The site on bacterial ribosomal protein L30E posed a mixed chemical problem: its helices presented hydrophobic side chains among lysines, arginines and small polar groups. A nanobody had to cover the greasy parts while leaving the polar ones either solvated or paired.

Target sequence: MNDRILSLLGICKRAGKLITGADTTIDSIRKSKAKLVIFANDFSKSSKKSVQTAADECNVKTLTMNRSKEEIGFALGKICGVMTTEDKGFADKLEQLIENESGGELYDKI

Starting nanobody: EVQLVESGGGVVQPGGSLRLSCAASGFTFLLNDMYWYRQAAGIERELIASINDYGRTRYVDSVKGRFTISRDNSENTMYLQMNSLRAEDTGLYYCASHVLDYFGGRVDLHFYWGQGTLVTVSS

Predicted structure:
Amino acid sequence: MNDRILSLLGICKRAGKLITGADTTIDSIRKSKAKLVIFANDFSKSSKKSVQTAADECNVKTLTMNRSKEEIGFALGKICGVMTTEDKGFADKLEQLIENESGGELYDKI
Amino acid sequence: EVQLVESGGGVVQPGGSLRLSCAASGFTFLLNDMYWYRQAAGIERELIASINDYGRTRYVDSVKGRFTISRDNSENTMYLQMNSLRAEDTGLYYCASHVLDYFGGRVDLHFYWGQGTLVTVSS
Repeated sequence: MNDRILSLLGICKRAGKLITGADTTIDSIRKSKAKLVIFANDFSKSSKKSVQTAADECNVKTLTMNRSKEEIGFALGKICGVMTTEDKGFADKLEQLIENESGGELYDKI
Repeated sequence: EVQLVESGGGVVQPGGSLRLSCAASGFTFLLNDMYWYRQAAGIERELIASINDYGRTRYVDSVKGRFTISRDNSENTMYLQMNSLRAEDTGLYYCASHVLDYFGGRVDLHFYWGQGTLVTVSS
């Protein structure tokens, strides 16, 4: 199936607007630049706790998308469990797509 | 404006081959995932193959090993090589893509279709 979330993440990365990895995401959060934090559904609980703590302290929204690190890796060219963007446009659209995820909203319809 | 124009359809006997093309225009460049869909009469369109911007491909089981998707980013063109065609491959074949709109600090992602090219596999 075509995947709107993974497609948008790929475009976001190629535009130079996607930050991946726990340490770099925490840095973006702490600098008040991160607009949205996104977790893979199988991101480790210990690493997720570190990022979530920073996000909670700095009032940055976090979401978990129903995609594994491997699925994200296929789209991005590397395995990735956590990411953020500092671009409000990408953040808002990713948030919309992830929150609207209810089976039928994940993929474009004819 | 975004345009996706398919070509290469026709009539072929079972076991035959066809090569479909999709010419893309009206968006910045082919950094997008590209898709082939097909639609048999009375059935909804189905995704059959995809290729991402890195050239990584996916296929549904019914075409795997028989069809090959490829892209030429310098020509803004995607291809579908169809081998070992069967009667059940008959239908309209559409290329499709997600295209980003980015202006005024807003991102919208739109899905575009071509007009379709007809493939008929018959004895």

All structures and outcomes here were computed, and no affinity was measured. Numbering is sequential along each chain and follows no antibody scheme. Each variant was made from the best design so far, called the baseline.

## Variant 1: F111H

Predicted binding after F111H was weaker. In CDR3, Phe111 had rested against the target's Asn2 and Asp108. The smaller, more polar histidine may have served less well there, but the variant could not be placed reliably, so its contacts were unknown. The start remained the baseline.

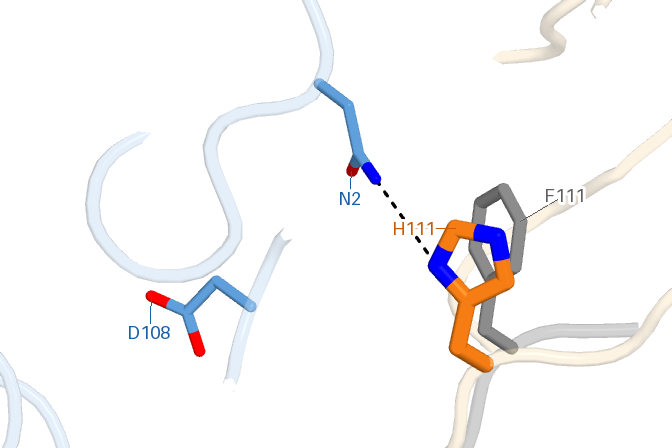
F111H beside target Asn2 and Asp108, with the old side chain gray, the new one orange and target residues blue. In every panel, a dashed line is a polar contact in that particular model; a bond that most other predictions lack is treated as absent in the text.

## Variant 2: L30S

L30S was strongly favorable in the prediction and became the baseline. Neither leucine nor serine at this CDR1 position kept a consistent contact with the target, so contacts did not explain the gain. An effect on loop conformation was one possibility.

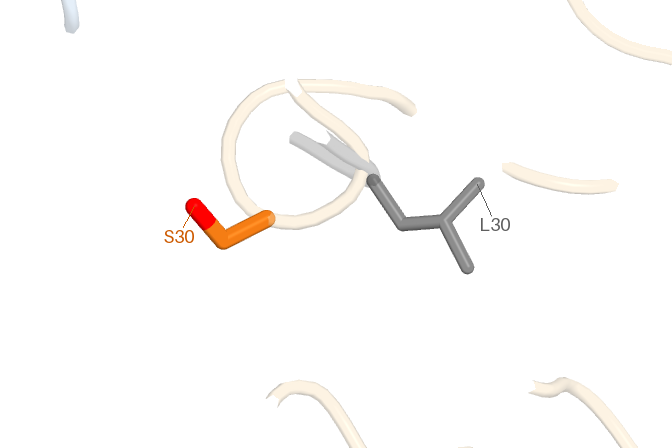
L30S, with no target residue near enough to be drawn.

## Variant 3: F111D

The binder with F111D was expected to bind about as avidly as the baseline, which was kept. In this baseline Phe111 only grazed target Asn2, so there was probably little packing to lose. Aspartate formed a salt bridge with target Arg4, and binder Leu109 gained a backbone hydrogen bond to the same residue, but binder Tyr35 lost its bond to target Ser7.

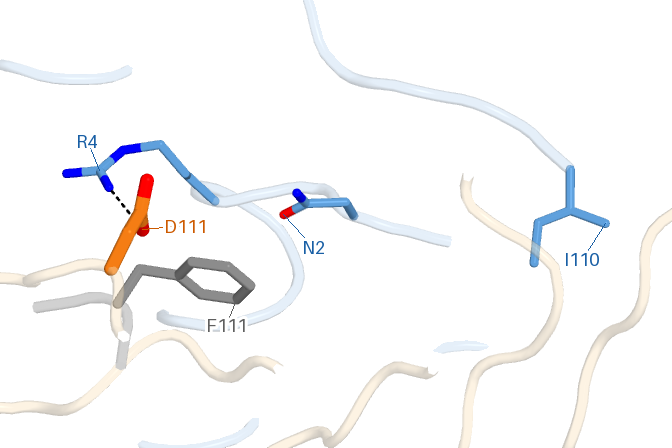
F111D with target Asn2, Arg4 and Ile110.

## Variant 4: L31A/V107A

Modelled binding after L31A/V107A was much weaker, and the pair was dropped. Leu31 in CDR1 had engaged target Arg14 through packing and a backbone hydrogen bond, while Val107 in CDR3 had covered target Gly89, Phe90 and Lys93. Trimming both plausibly removed useful hydrophobic surface, but no dependable pose emerged, and neither swap could be blamed alone.

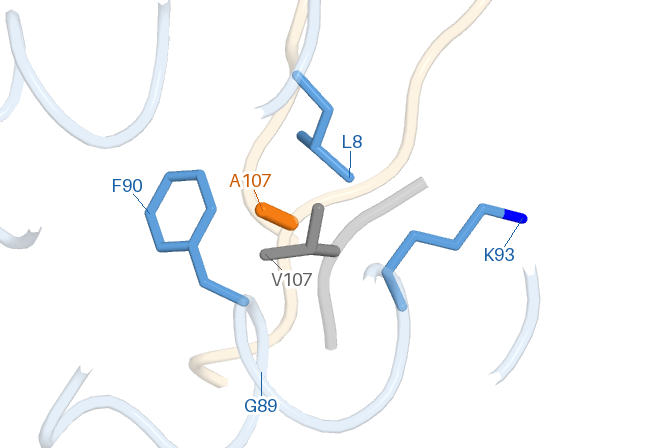
V107A laid onto the earlier design's pose, with target Leu8, Gly89, Phe90 and Lys93.

## Variant 5: H98L

H98L was computed to be strongly unfavorable and was discarded. His98 in CDR3 had hydrogen-bonded to target Asn2 and lain against Arg4 and Ser7. Leucine's side chain cannot hydrogen-bond, which probably suited this polar patch poorly, although the variant's placement was too uncertain to confirm that.

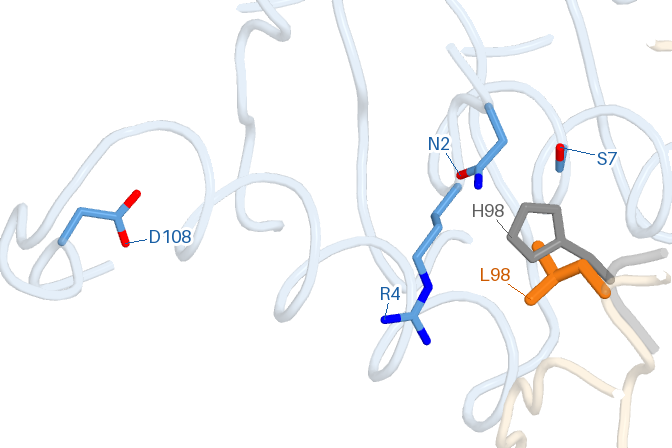
H98L with target Asn2, Arg4, Ser7 and Asp108.

## Variant 6: R56K/G105A

With R56K/G105A, the binder was predicted to bind less avidly, so the baseline stood. Lys56 in CDR2 met target Phe74 as arginine had, and CDR3 position 105 still only brushed target Gly89. The visible loss lay elsewhere: binder Tyr102 gave up its hydrogen bond to target Asp87 and its packing against Asp87 and Phe90. Either swap could have caused that shift.

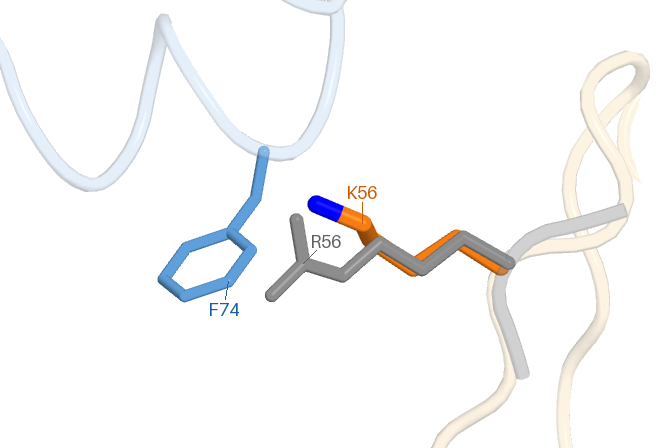
R56K beside target Phe74.

## Variant 7: D53G/D101S

Predicted binding after D53G/D101S was much stronger, and both swaps joined L30S in the baseline. Glycine in CDR2 gave up Asp53's salt bridge to target Arg14, while CDR3 position 101 had no persistent contact before or after.

Binder Tyr54 gained packing against target Arg14 and Ala75 while losing its contacts with Gly77. At target Ser7, binder Asp33 gained packing and binder Tyr35 lost a hydrogen bond. Removing a side chain may have let the neighbors settle better, but the two swaps were never separated.

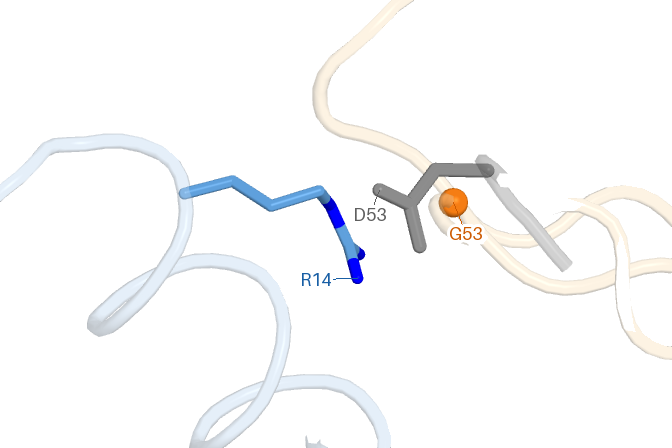
D53G beside target Arg14.

## Variant 8: S30D/L31M

S30D/L31M had essentially no predicted effect and was not kept. CDR1 position 30 stayed at the fringe of target Arg14. Met31 preserved leucine's packing against target Ile11 and Arg14 and reached Ala15, but lacked the backbone hydrogen bond. Binder Tyr35 regained its bond to target Ser7, while framework Trp113 lost contact with target Ile110.

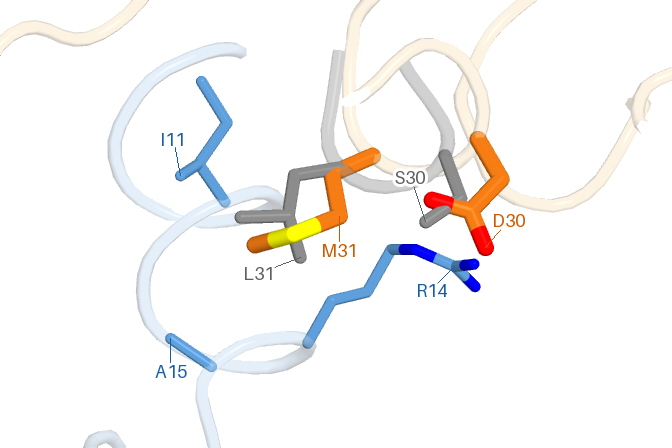
S30D/L31M with target Ile11, Arg14 and Ala15.

## Variant 9: L31S

The L31S binder was expected to bind about as avidly as the baseline, which stayed. Serine lost the packing against target Ile11 and Arg14 but retained the backbone hydrogen bond to Arg14, and binder Tyr35 again bonded to target Ser7. A large hydrophobic side chain at position 31 seemed dispensable in this background.

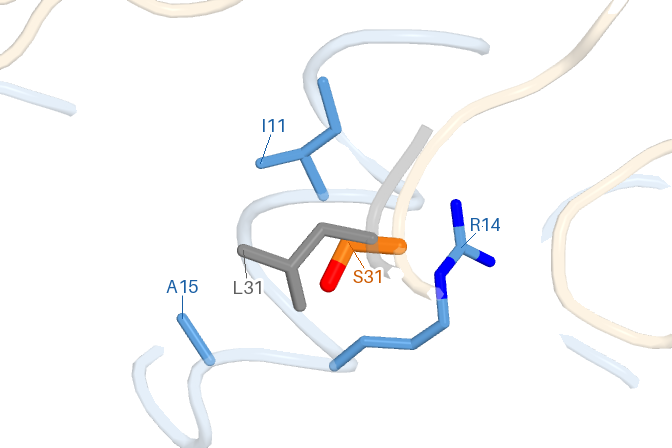
L31S with target Ile11, Arg14 and Ala15.

## Variant 10: N32E/L100M

Computed binding after N32E/L100M was about the same, and neither swap was carried forward. Glu32 in CDR1 leaned on target Ile11, which asparagine had only skimmed. Met100 in CDR3 covered target Ile11 and Phe90 as leucine had, consistent with one medium-sized hydrophobe standing in for another.

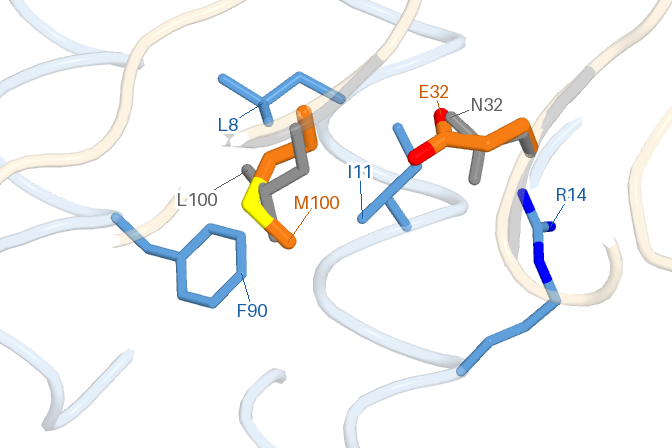
N32E/L100M with target Leu8, Ile11, Arg14 and Phe90.

## Variant 11: Y35N/Y54F

Y35N/Y54F was strongly unfavorable in the model and was dropped. Tyr35 in CDR1 had both packed against and hydrogen-bonded to target Asn2, whereas the shorter asparagine hardly reached Met1 or Asn2. Phe54 kept the ring contacts but, lacking a hydroxyl, lost the bond to target Lys13. Binder Asp33 also lost packing against target Ser7. Any of these losses could have contributed.

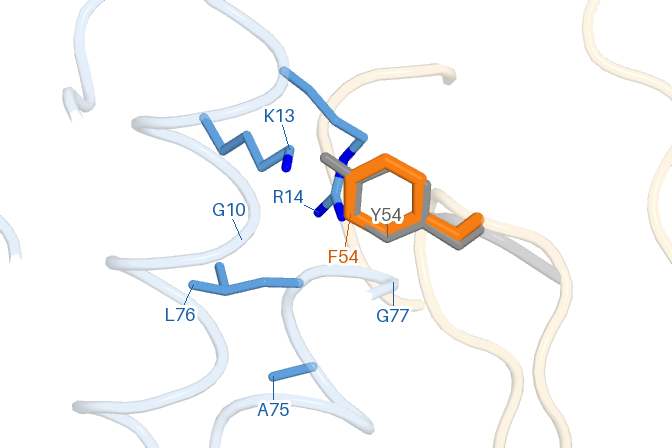
Y54F with target Gly10, Lys13, Arg14, Ala75, Leu76 and Gly77.

## Variant 12: Y54A/L109F

With Y54A/L109F, the binder was predicted to hold on about as well as the baseline, which was retained. Ala54 surrendered the bond to target Lys13 and nearly all of tyrosine's packing. In CDR3, Phe109 spread from target Leu8 onto Arg4, Ser7 and Ile11 and added a backbone hydrogen bond to Arg4, although binder Leu100 came off Ile11.

Either Phe109 compensated or Tyr54 mattered less than its contacts suggested. The second reading would point to Tyr35 as the costly loss in the previous variant.

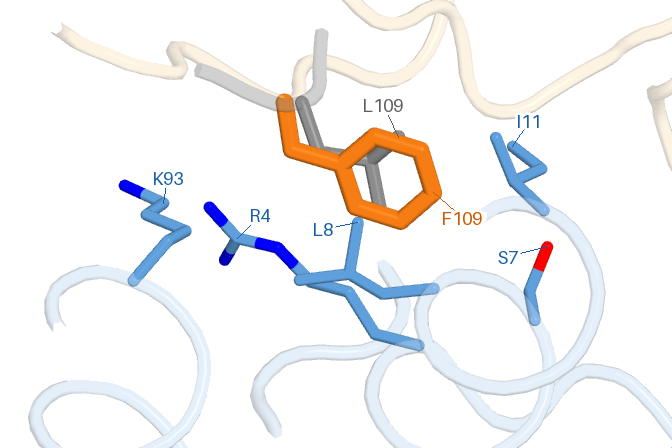
L109F with target Arg4, Ser7, Leu8, Ile11 and Lys93.

## Variant 13: N52Y

Predicted binding after N52Y was weaker, so asparagine stayed. Asn52 in CDR2 had hydrogen-bonded to the backbone of target Phe74, whereas tyrosine lay against Phe74 and Ala75. Binder Tyr54 took up a bond to that backbone but lost its bond to target Lys13, and binder Asp33 let go of target Ser7. The added bulk apparently disturbed nearby polar contacts.

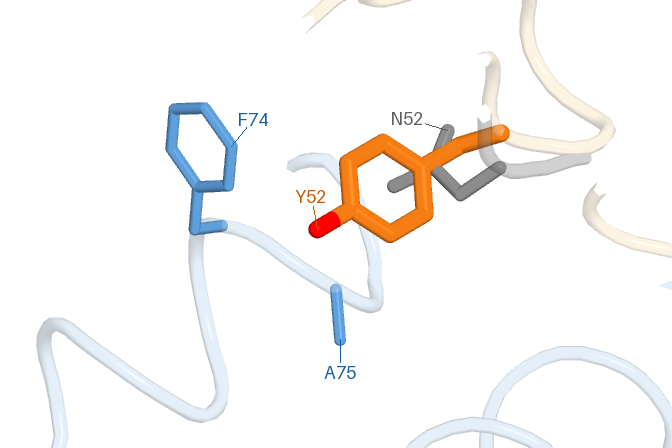
N52Y with target Phe74 and Ala75.

## Variant 14: N52S

N52S was predicted to be strongly unfavorable and was discarded. Serine scarcely reached target Phe74, and the backbone bond vanished. Binder Asp33 again lost target Ser7, and framework Leu47 lost target Asn2. With both a larger and a smaller residue faring worse, asparagine's reach and amide group seemed to matter.

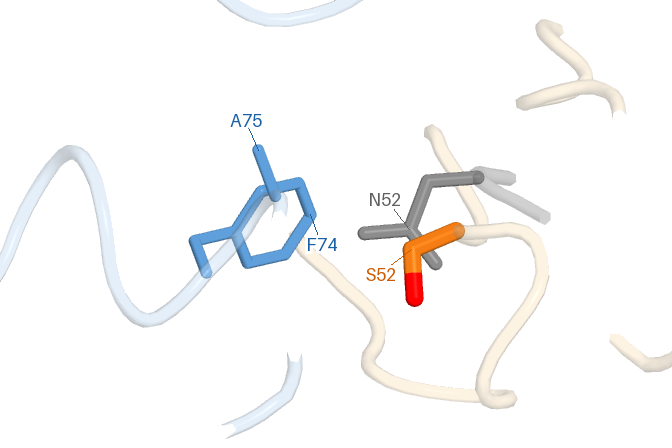
N52S with target Phe74 and Ala75.

## Variant 15: R56F

The R56F binder was expected to bind about as avidly as the baseline and did not replace it. Phenylalanine kept the packing against target Phe74 and Gly77 without arginine's hydrogen bond to the Gly73 backbone. That suggested neither the charge nor the bond was essential.

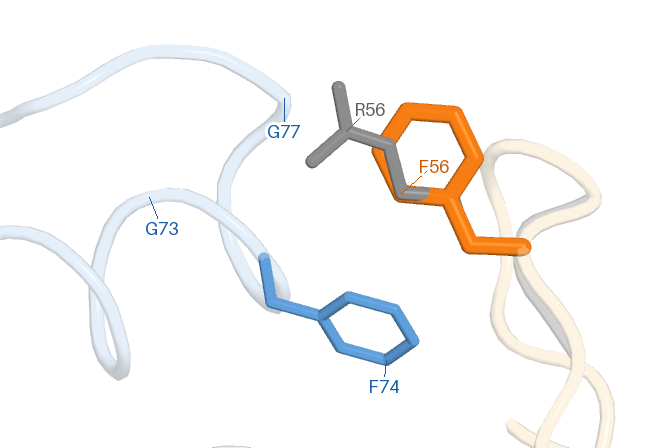
R56F with target Gly73, Phe74 and Gly77.

## Variant 16: R56Q/F111D

Modelled binding after R56Q/F111D was about the same, leaving the baseline unchanged. Gln56 held only target Phe74. Asp111 exchanged packing against target Asn2 and Ile110 for contact with Met1 and a salt bridge to Arg4. Framework Tyr37 shifted its hydrogen bonding to the target's Asn2 backbone and Asp108, while binder Asp33 lost target Ser7. Gains and losses may have cancelled.

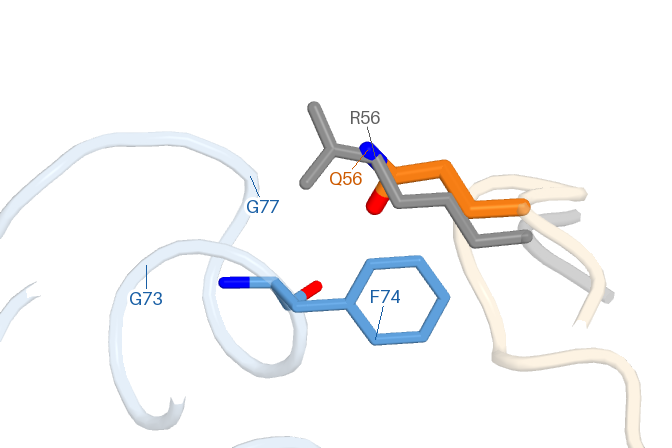
R56Q with target Gly73, Phe74 and Gly77.

## Variant 17: G53A/D108E

G53A/D108E had no clear computed effect and was not adopted. Alanine's methyl group fitted against target Arg14, and the binder's Glu108 in CDR3 preserved aspartate's salt bridge to target Lys93. Binder Tyr54 traded contact with target Ala75 for Gly77 and a bond to the Leu76 backbone. The interface appeared to accommodate both small extensions.

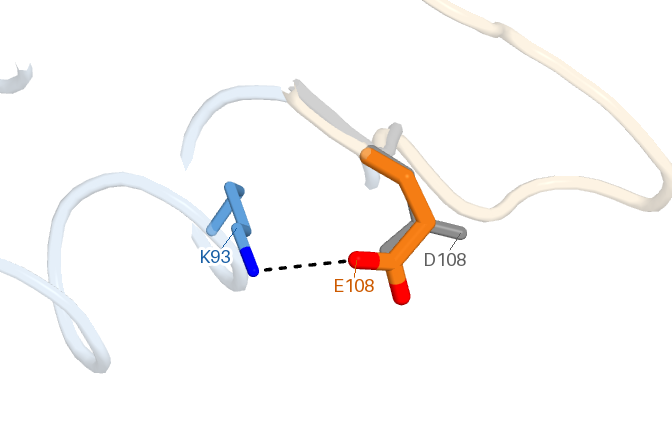
Binder swap D108E beside target Lys93.

## The best design and what the predictions favored

The best design was variant 7, carrying L30S/D53G/D101S, with much stronger predicted binding than the start.

Final sequence: EVQLVESGGGVVQPGGSLRLSCAASGFTFSLNDMYWYRQAAGIERELIASINGYGRTRYVDSVKGRFTISRDNSENTMYLQMNSLRAEDTGLYYCASHVLSYFGGRVDLHFYWGQGTLVTVSS

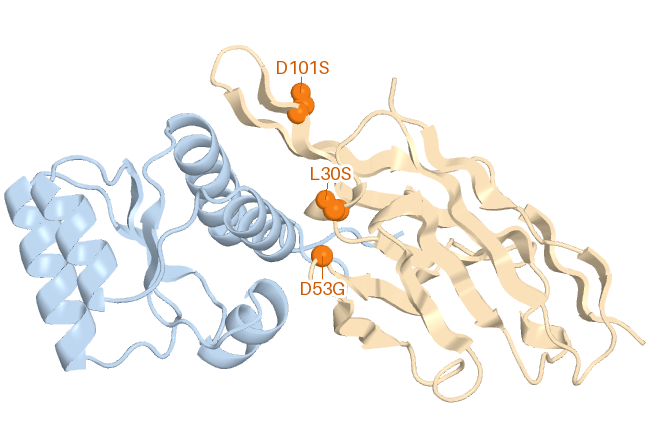
The final complex, with the target pale blue, the binder pale orange and side chains that differ from the start as orange spheres.

The predictions favored well-fitted polar side chains at the binder's most sensitive positions: Asn52 for the backbone of target Phe74, and His98 and probably Tyr35 for target Asn2. They also appeared to favor hydrophobic cover around target Ile11 and Phe90, supplied by leucine or methionine at 100, Tyr102 and Val107, though no single swap isolated these. Either acid at binder position 108 paired with target Lys93, and positions 31 and 56 accepted varied chemistry.

The changes to avoid were resizing Asn52, making position 98 aliphatic and, at least in the starting background, putting histidine at 111, along with the pairs L31A/V107A, Y35N/Y54F and R56K/G105A. The large predicted gains came from serine at 30 and from removing the aspartates at 53 and 101 together, even at the cost of a salt bridge.